A leucine on a helical face of Sjogrens syndrome scleroderma autoantigen 1, from Candidatus Hadarchaeia, lay ringed by the side chains of a designed nanobody. Other nonpolar residues ran alongside it, bordered by lysines and acidic groups.

The target sequence was: MKEKKLSKITGMLLAGGKMLGMHCTTCMGPLFEYQGKIVCAVCGEKTKPAKTETEVTQLKKVKEALHAKLDSLAEQLAKETDQTKTPELLENIKSTLEVLKKLDEG

The nanobody began as: QVQLQESGGGLVQAGGSLRLSCVASGRTSSDDLMVWFRQAPGKERKFVAAILDGYALYAESVKGRFTISRDNAKNTVHLQMNSLKPEDTAVYYCHSLLSDSNDHYWGKGTQVTVSS

A model of the two together, with the target as the first chain:
């Protein structure tokens, strides 16, 4: 951690900021709760709330479900003998991957 | 509008490796789903692997042996095939499903033959 970043983090703690279990999506530094607001010690006040621990857990479960769906679709496609179903299965795979990509982008 | 050209097939002994390439030309995007299929003699065309952006998906029969990758600068998708087995013998087809239109395109295929 660069000396300037450490000084800002230390300053926030001394001012009474409470370190959250979340990180700033811009600089990857720790987020704080200070005076009722969510603040990055380096980047300043955030206009969008950071994800809560419950939201992170729900997002992980959704991603796991999407990966399970992808595995099922791949197995169906690998075993499918009716060629007329191939386009639909591929479109489902594409759509599922697009959702997974969007969730990973935030 | 989209043309797909496969290359890199050939004859190889069991346990060997091959690297297939599929060059896409025309209206393409890194968001297109790119897929490898294969068709063994007398059998239906079967899914092998797919890639969208950096996300890859594999048939169970090839997991750990085959790797799909994409070079966006060259509009080329690769299939690295390691630990080849005689049952991998097939014509391998490149397939594109366009992100914006759901249009489907097929290549002409490249023959892979794995001898025992």
């Amino acid at each position: 951690m660069k000396e300037k970043k450490l000084s800002k983090i230390t300053g926030m703690l001394l001012a009474g900021g409470k370190m959250l279990g979340m990180h700033c999506t811009t600089c990857m530094g720790p987020l704080f709760e200070y005076q009722g607001k969510i603040v990055c010690a380096v980047c300043g006040e955030k206009t969008k709330p950071a994800k809560t621990e419950t939201e992170v857990t729900q997002l992980k479960k959704v991603k796991e479900a999407l990966h399970a769906k992808l595995d099922s679709l791949a197995e169906q496609l690998a075993k499918e003998t009716d060629q007329t179903k191939t386009p639909e299965l591929l479109e489902n795979i594409k759509s599922t991957l697009e959702v997974l990509k969007k969730l990973d982008e935030g | 509008q989209v043309q797909l050209q496969e290359s890199g097939g050939g004859l190889v002994q069991a346990g060997g490796s091959l690297r297939l390439s599929c060059v896409a030309s025309g209206r393409t995007s890194s968001d297109d789903l790119m897929v490898w299929f294969r068709q063994a003699p007398g059998k239906e065309r079967k899914f092998v692997a797919a890639i969208l952006d950096g996300y890859a998906l594999y048939a169970e029969s090839v997991k750990g042996r085959f790797t799909i990758s994409r070079d966006n600068a060259k509009n080329t998708v690769h299939l690295q095939m390691n630990s080849l087995k005689p049952e991998d013998t097939a014509v391998y087809y490149c397939h594109s499903l366009l992100s914006d239109s759901n249009d489907h395109y097929w290549g002409k295929g490249t023959q892979v033959t794995v001898s025992s």

All structures and outcomes described here were computed rather than measured, and real binding may differ. Residues are numbered sequentially along each chain, not by an antibody scheme. Each variant was compared with the parent sequence, meaning the best design up to that point.

What D31L and L97F did together was to reduce predicted binding sharply. In the parent sequence, Asp31 of CDR1 formed a salt bridge with target Lys101, while the binder's Leu97, in CDR3, lay against the ringed leucine, target Leu90, and its neighbours Glu91 and Lys94. The variant could not be placed reliably on the target. Either the lost charge or the bulkier ring may have been responsible.

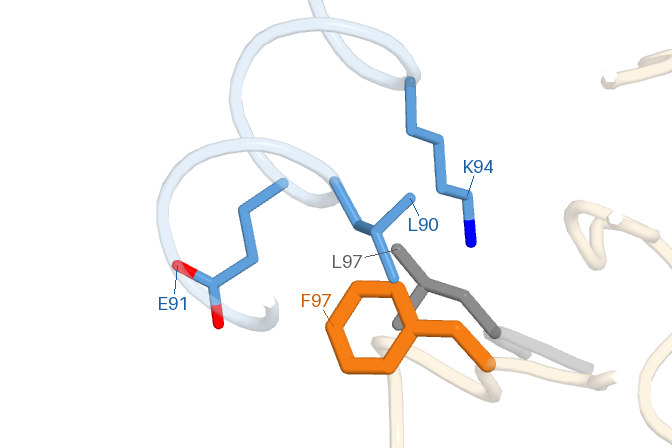
The L97F substitution is shown beside target Leu90, Glu91 and Lys94, with the old side chain gray, the new one orange and target residues blue. Throughout, dashed lines are the polar contacts of just the one model drawn; the description keeps to bonds found in a majority of the models.

Should Y55E and N102W be made, the prediction ran, recognition of the target would deteriorate severely. Tyr55 of CDR2 had rested on target Leu100, Lys101 and Asp104, hydrogen bonding to the last, and Asn102 of CDR3 had met target Glu91 and hydrogen bonded to Lys94. No dependable binding mode emerged. A carboxylate near target Asp104 and an indole in place of a small amide were both plausible liabilities.

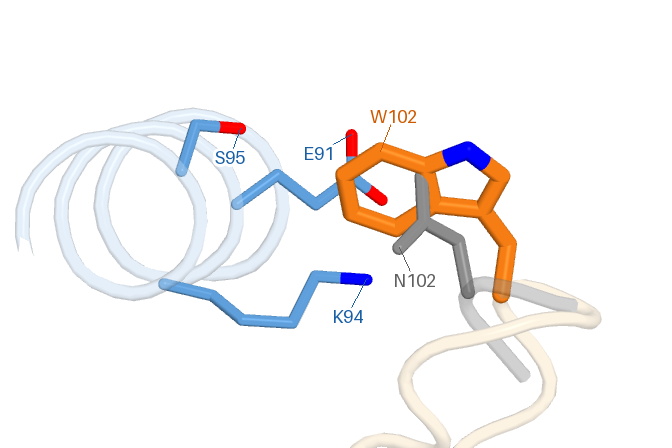
N102W is shown with target Glu91, Lys94 and Ser95, the variant laid onto the earlier design's pose.

The pair S99K and H104Y, both in CDR3, was expected to weaken the complex. The backbone of Ser99 had hydrogen bonded to target Lys94, and His104 had covered target Pro87 and Leu90 while hydrogen bonding to Glu91. Neither replacement held a steady contact. Binder His95 also lost target Leu90, and binder Asn102 its packing on Glu91, suggesting a disturbance that spread along the loop.

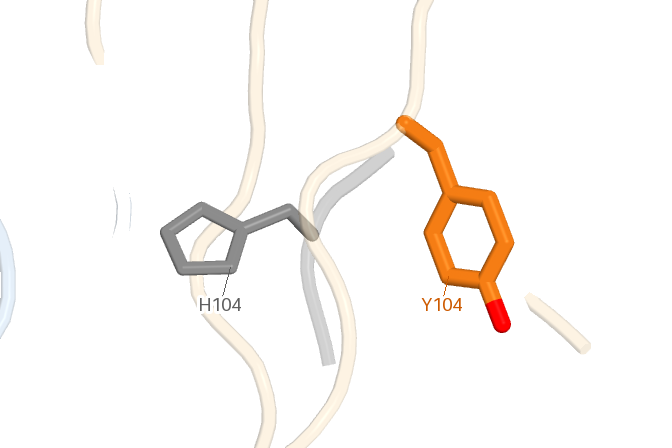
H104Y is shown with the old binder laid onto the new pose.

The verdict on V35A with L97R was much poorer predicted binding. Binder Val35, in CDR1, and binder Leu97 had both pressed on target Leu90, and without them the complex had no trustworthy arrangement. Alanine may have left a gap, and arginine would have brought charge to a nonpolar contact near target Lys94, but their effects could not be separated.

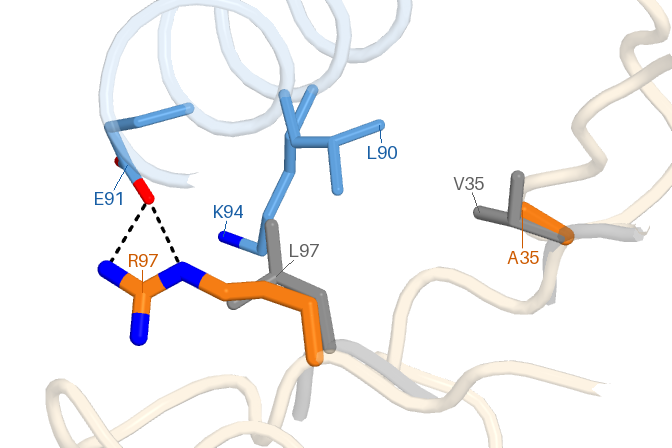
L97R and V35A are shown with target Leu90, Glu91 and Lys94.

For the Y55W variant, binding was expected to be weaker than that of the parent sequence. The indole kept target Leu100 and Asp104 and reached target His67 and Leu97, but it gave up the tyrosine's packing on Lys101 and its hydrogen bond to Asp104. A broader aromatic surface apparently did not compensate for a well-placed phenol.

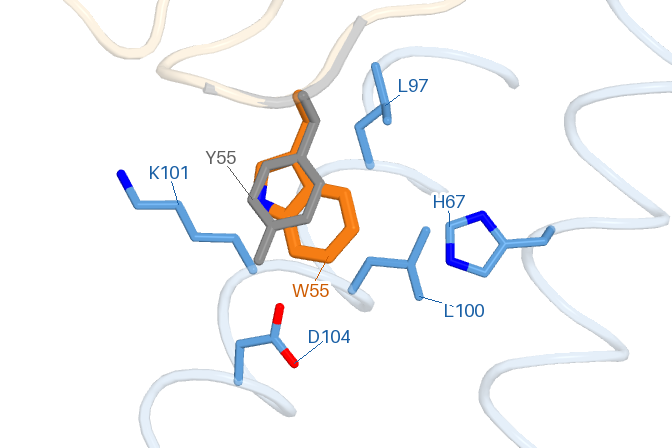
Y55W is shown among target His67, Leu97, Leu100, Lys101 and Asp104.

When L52M was evaluated, the result was a nanobody predicted to bind more tightly than the parent sequence. Leu52 of CDR2 had lain against target Lys94 and Leu97, whereas methionine lay against target Leu97 and Glu98. Elsewhere, binder Phe47 gained target Ala78 and binder Tyr55 gained target Leu97. In exchange, Tyr55 lost its packing on target Asp104, though not the hydrogen bond, binder Leu57 left target Ala74, and binder Lys63 lost its salt bridge to target Asp71. The flexible, unbranched chain may have let the surfaces settle together differently. L52M was carried forward.

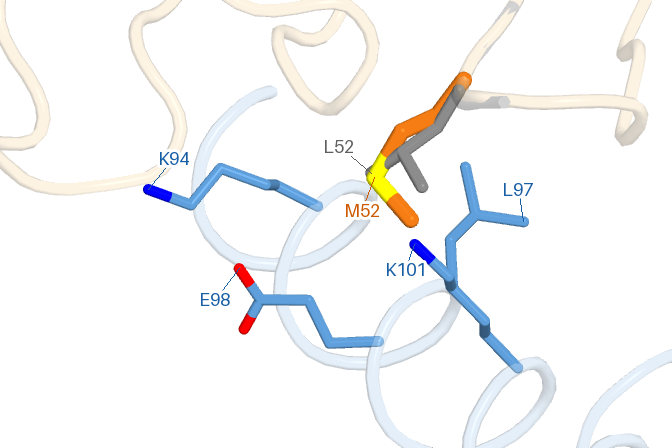
L52M is shown with target Lys94, Leu97, Glu98 and Lys101.

What L33I and Y55V did to this new parent sequence was to cut modelled binding drastically. Leu33 of CDR1 had spanned target Leu90, Ile93 and Lys94, while Tyr55 had covered target Leu97, Leu100 and Lys101 and bonded to Asp104. The variant found no convincing position. Both new side chains branch close to the backbone, which may have suited these sites poorly, and valine also lacks the ring and hydroxyl.

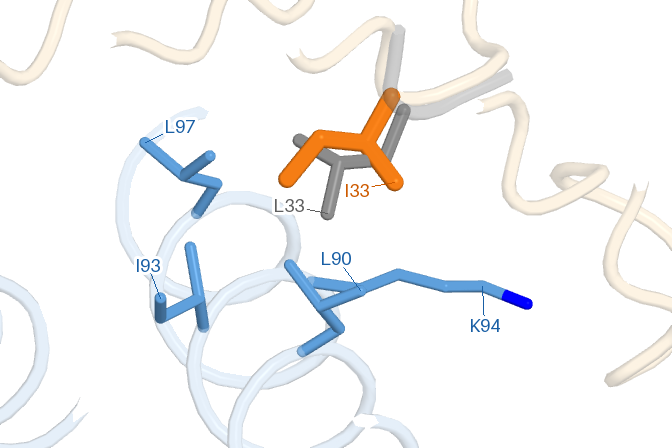
L33I is shown with target Leu90, Ile93, Lys94 and Leu97.

Were Y55E and Y58D to be made, recognition was predicted to deteriorate. Of the contacts made by Tyr55, glutamate retained only target Leu97. Position 58, also in CDR2, merely grazed target Ala74 as either residue, and binder Leu57 regained its contact with that alanine. The contacts pointed to position 55 as the likelier cause. The penalty was milder than when Y55E accompanied N102W, although the parent sequence differed too.

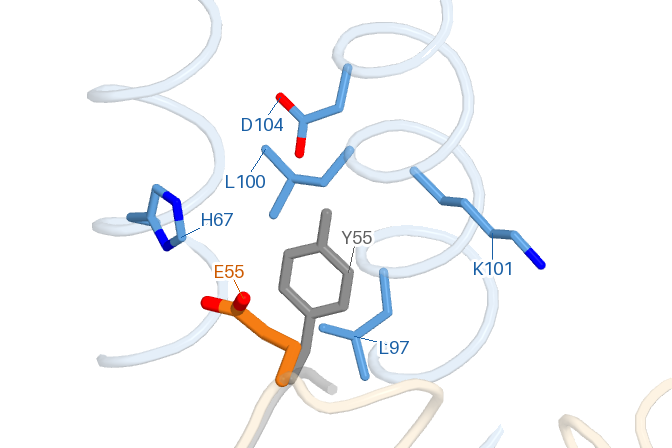
Y55E is shown among target His67, Leu97, Leu100, Lys101 and Asp104.

Taken alone, L33V was expected to weaken the complex greatly. Where leucine had reached target Leu90, Ile93 and Lys94, valine yielded no reliable structure from which to read contacts. Since both are nonpolar, hydrophobicity seemed insufficient here, and the length or shape of leucine probably mattered.

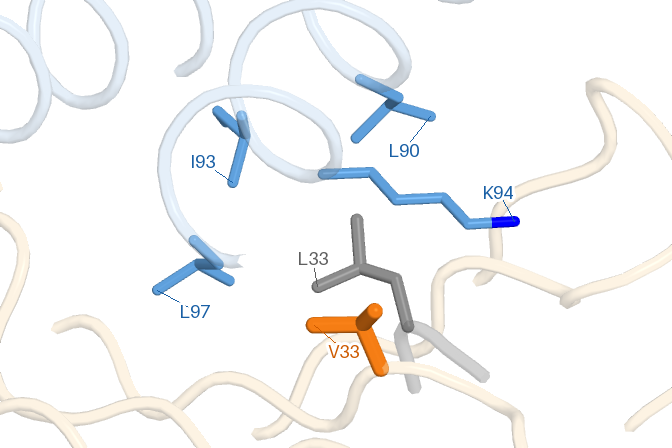
L33V is shown with target Leu90, Ile93, Lys94 and Leu97.

The net result of S30I with L98Q was improved predicted binding. Ser30 of CDR1 had made no lasting contact, and isoleucine only brushed target Lys101. In CDR3, Leu98 had formed a backbone hydrogen bond to target Lys94, which glutamine scarcely touched. Binder Met52 gained packing on target Lys101, but these small changes did not clearly explain the improvement or single out either substitution. Both entered the parent sequence.

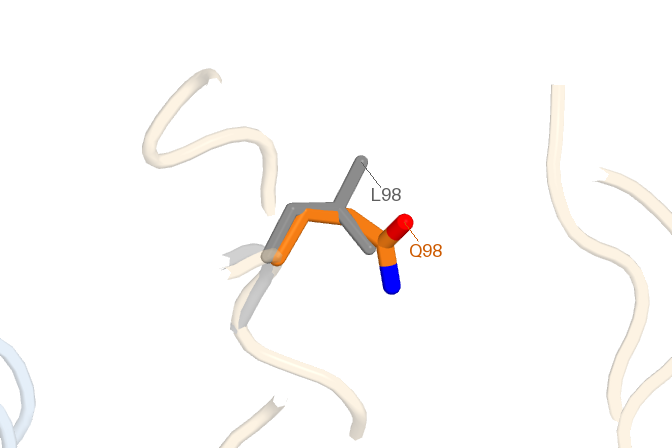
The L98Q substitution is shown in close-up.

For the variant carrying D53E and S99D, expected binding was on par with that of the parent sequence. Glu53, in CDR2, preserved the aspartate's salt bridge to target Lys101 and added packing there, while binder Met52 lost its own contact with that lysine. Asp99 kept the backbone hydrogen bond to target Lys94 and added a salt bridge, but sat near the like charge of target Glu98. Gains and costs may have cancelled, and neither substitution was kept.

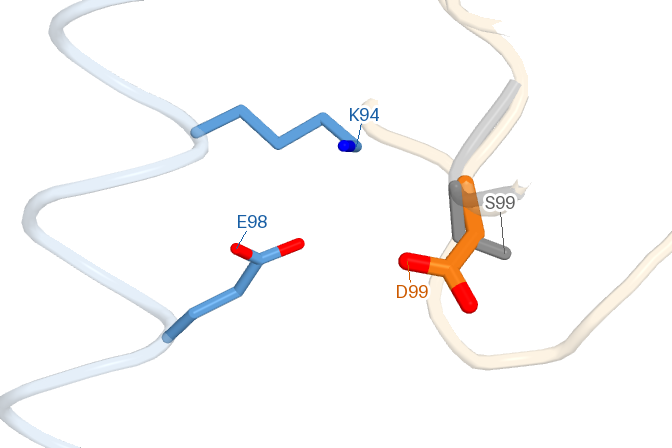
S99D is shown with target Lys94 and Glu98.

When L33A and D53G were evaluated, the nanobody was modelled as a far looser binder than the parent sequence. Ala33 only skimmed target Lys94, and Gly53 offered nothing in place of the salt bridge to target Lys101. The binder shifted: its Met52 traded target Glu98 and Lys101 for Ile93 and Lys94, and its Tyr55 traded target Leu100 for Leu70. Trimming both side chains seemed to remove what had held the surfaces in register.

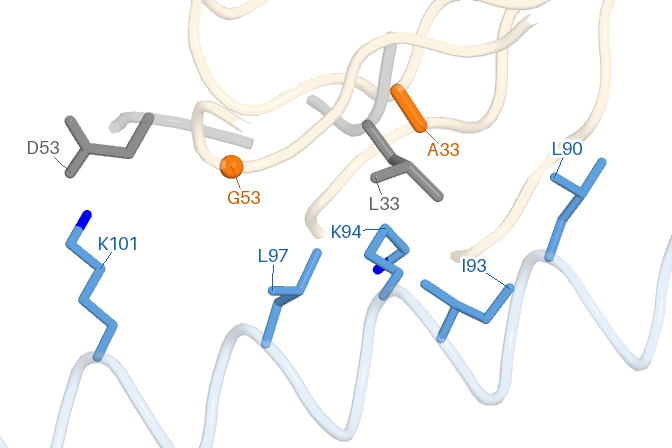
L33A and D53G are shown with target Leu90, Ile93, Lys94, Leu97 and Lys101.

What V35M did, in essence, was to reduce computed binding. Methionine still touched target Leu90, as valine had, but binder Leu33 and His95 no longer did. The longer chain probably crowded its neighbours away from the leucine they had shared.

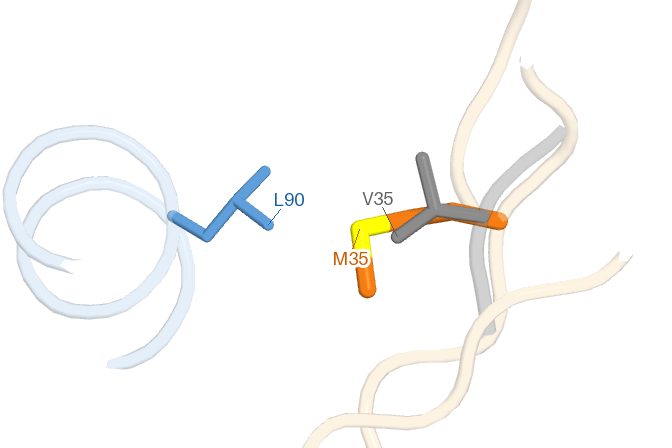
V35M is shown beside target Leu90.

Should L33G and Y55F be combined, recognition was expected to deteriorate markedly. Glycine retained none of the hold of Leu33 on target Leu90, Ile93 and Lys94, and the nanobody adopted a different pose. Phe55, lacking the hydroxyl that had bonded to target Asp104, lay on target Leu97, Glu98 and Lys101. Given the result with L33V, the loss of leucine might have sufficed, so the value of the hydroxyl itself remained unresolved.

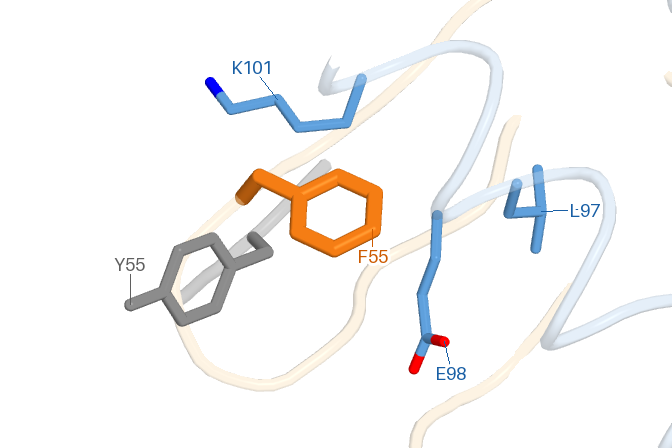
Y55F is shown with target Leu97, Glu98 and Lys101, the old binder laid onto the new pose.

Together, G54I and A56T were expected to strengthen the complex. These CDR2 positions flank Tyr55, and neither engaged the target steadily before or after substitution, so direct contacts did not account for the gain. One possibility was that β-branched residues restricted the loop and steadied the tyrosine between them. Both substitutions were retained.

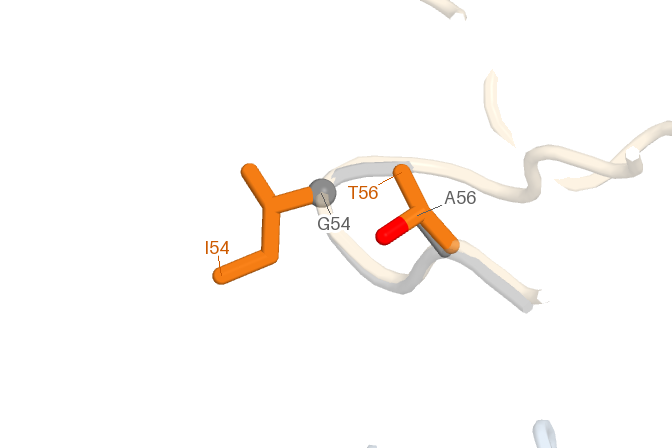
G54I and A56T are shown in close-up.

The verdict on Y55N was far poorer predicted binding. Tyrosine had extended across target Leu97, Leu100, Lys101 and Asp104, with its hydrogen bond to the aspartate, whereas asparagine reached only target Leu97. An amide can donate hydrogen bonds, but this one was presumably too short to reach the same partner or cover the same surface.

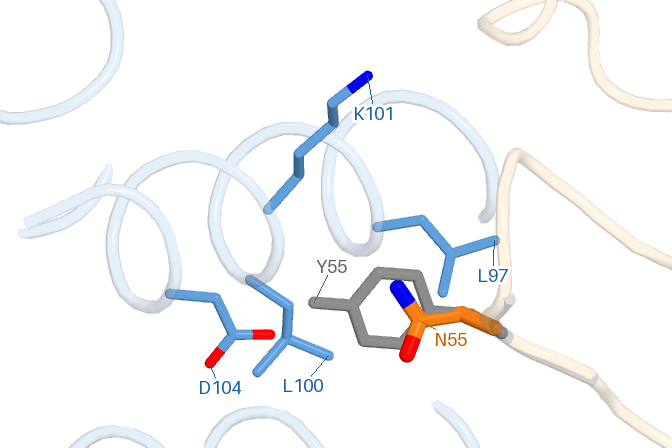
Y55N is shown with target Leu97, Leu100, Lys101 and Asp104.

For the N102E variant, binding was expected to be about equal to that of the parent sequence. Asparagine had rested against target Glu91 and hydrogen bonded to Lys94, while glutamate made only glancing contact with Glu91. Those interactions apparently contributed little, or their loss was offset in a way the contacts did not reveal. The substitution was not adopted.

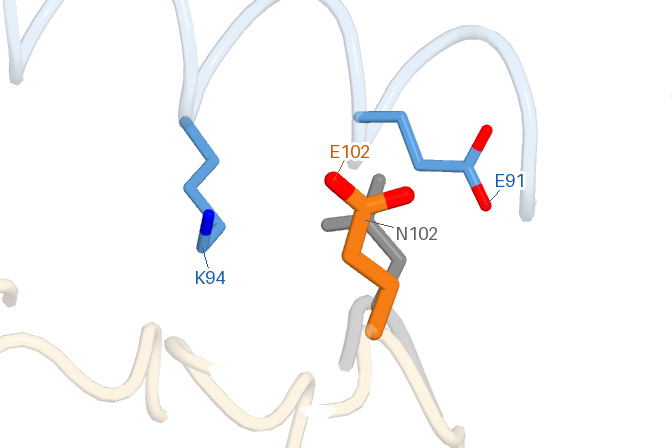
N102E is shown with target Glu91 and Lys94.

The best design overall carried S30I, L52M, G54I, A56T and L98Q. It was predicted to bind far better than the starting nanobody, through a confidently modelled interface.

Its sequence was: QVQLQESGGGLVQAGGSLRLSCVASGRTSIDDLMVWFRQAPGKERKFVAAIMDIYTLYAESVKGRFTISRDNAKNTVHLQMNSLKPEDTAVYYCHSLQSDSNDHYWGKGTQVTVSS

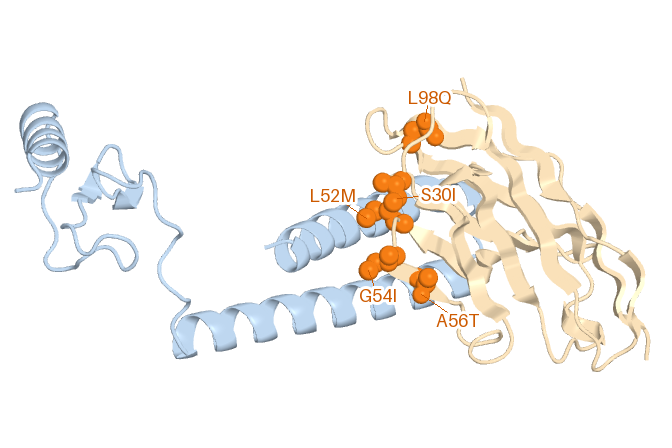
The whole final complex is shown with the target pale blue, the binder pale orange and the side chains that differ from the start as orange spheres.

The predictions favored a binder that enclosed target Leu90 with closely fitted side chains, supplied here by its own Leu33, Val35, Phe37, His95, Leu97 and His104. Leucine was preferred at position 33 and compact valine at 35. Binder Phe47 and Leu57 extended the nonpolar surface, though neither was varied. Further along the site, the predictions favored flexible methionine at 52, against target Leu97, Glu98 and Lys101, and tyrosine at 55, with its ring on the helix and a hydrogen bond to target Asp104. Acidic residues at 31 and 53 paired with target Lys101, while CDR3 offered hydrogen bonds to target Glu91 and Lys94.

The changes to avoid, on the same computed evidence, were shortening Leu33, lengthening Val35 and replacing Tyr55. Removing the charge at 31 or 53, or enlarging binder residues 97 or 104, was also disfavored, though only in paired substitutions. Apart from Met52, predicted gains came from the margins of the interface, where Ile30 with Gln98, and Ile54 with Thr56, were favored as pairs that left the central packing intact.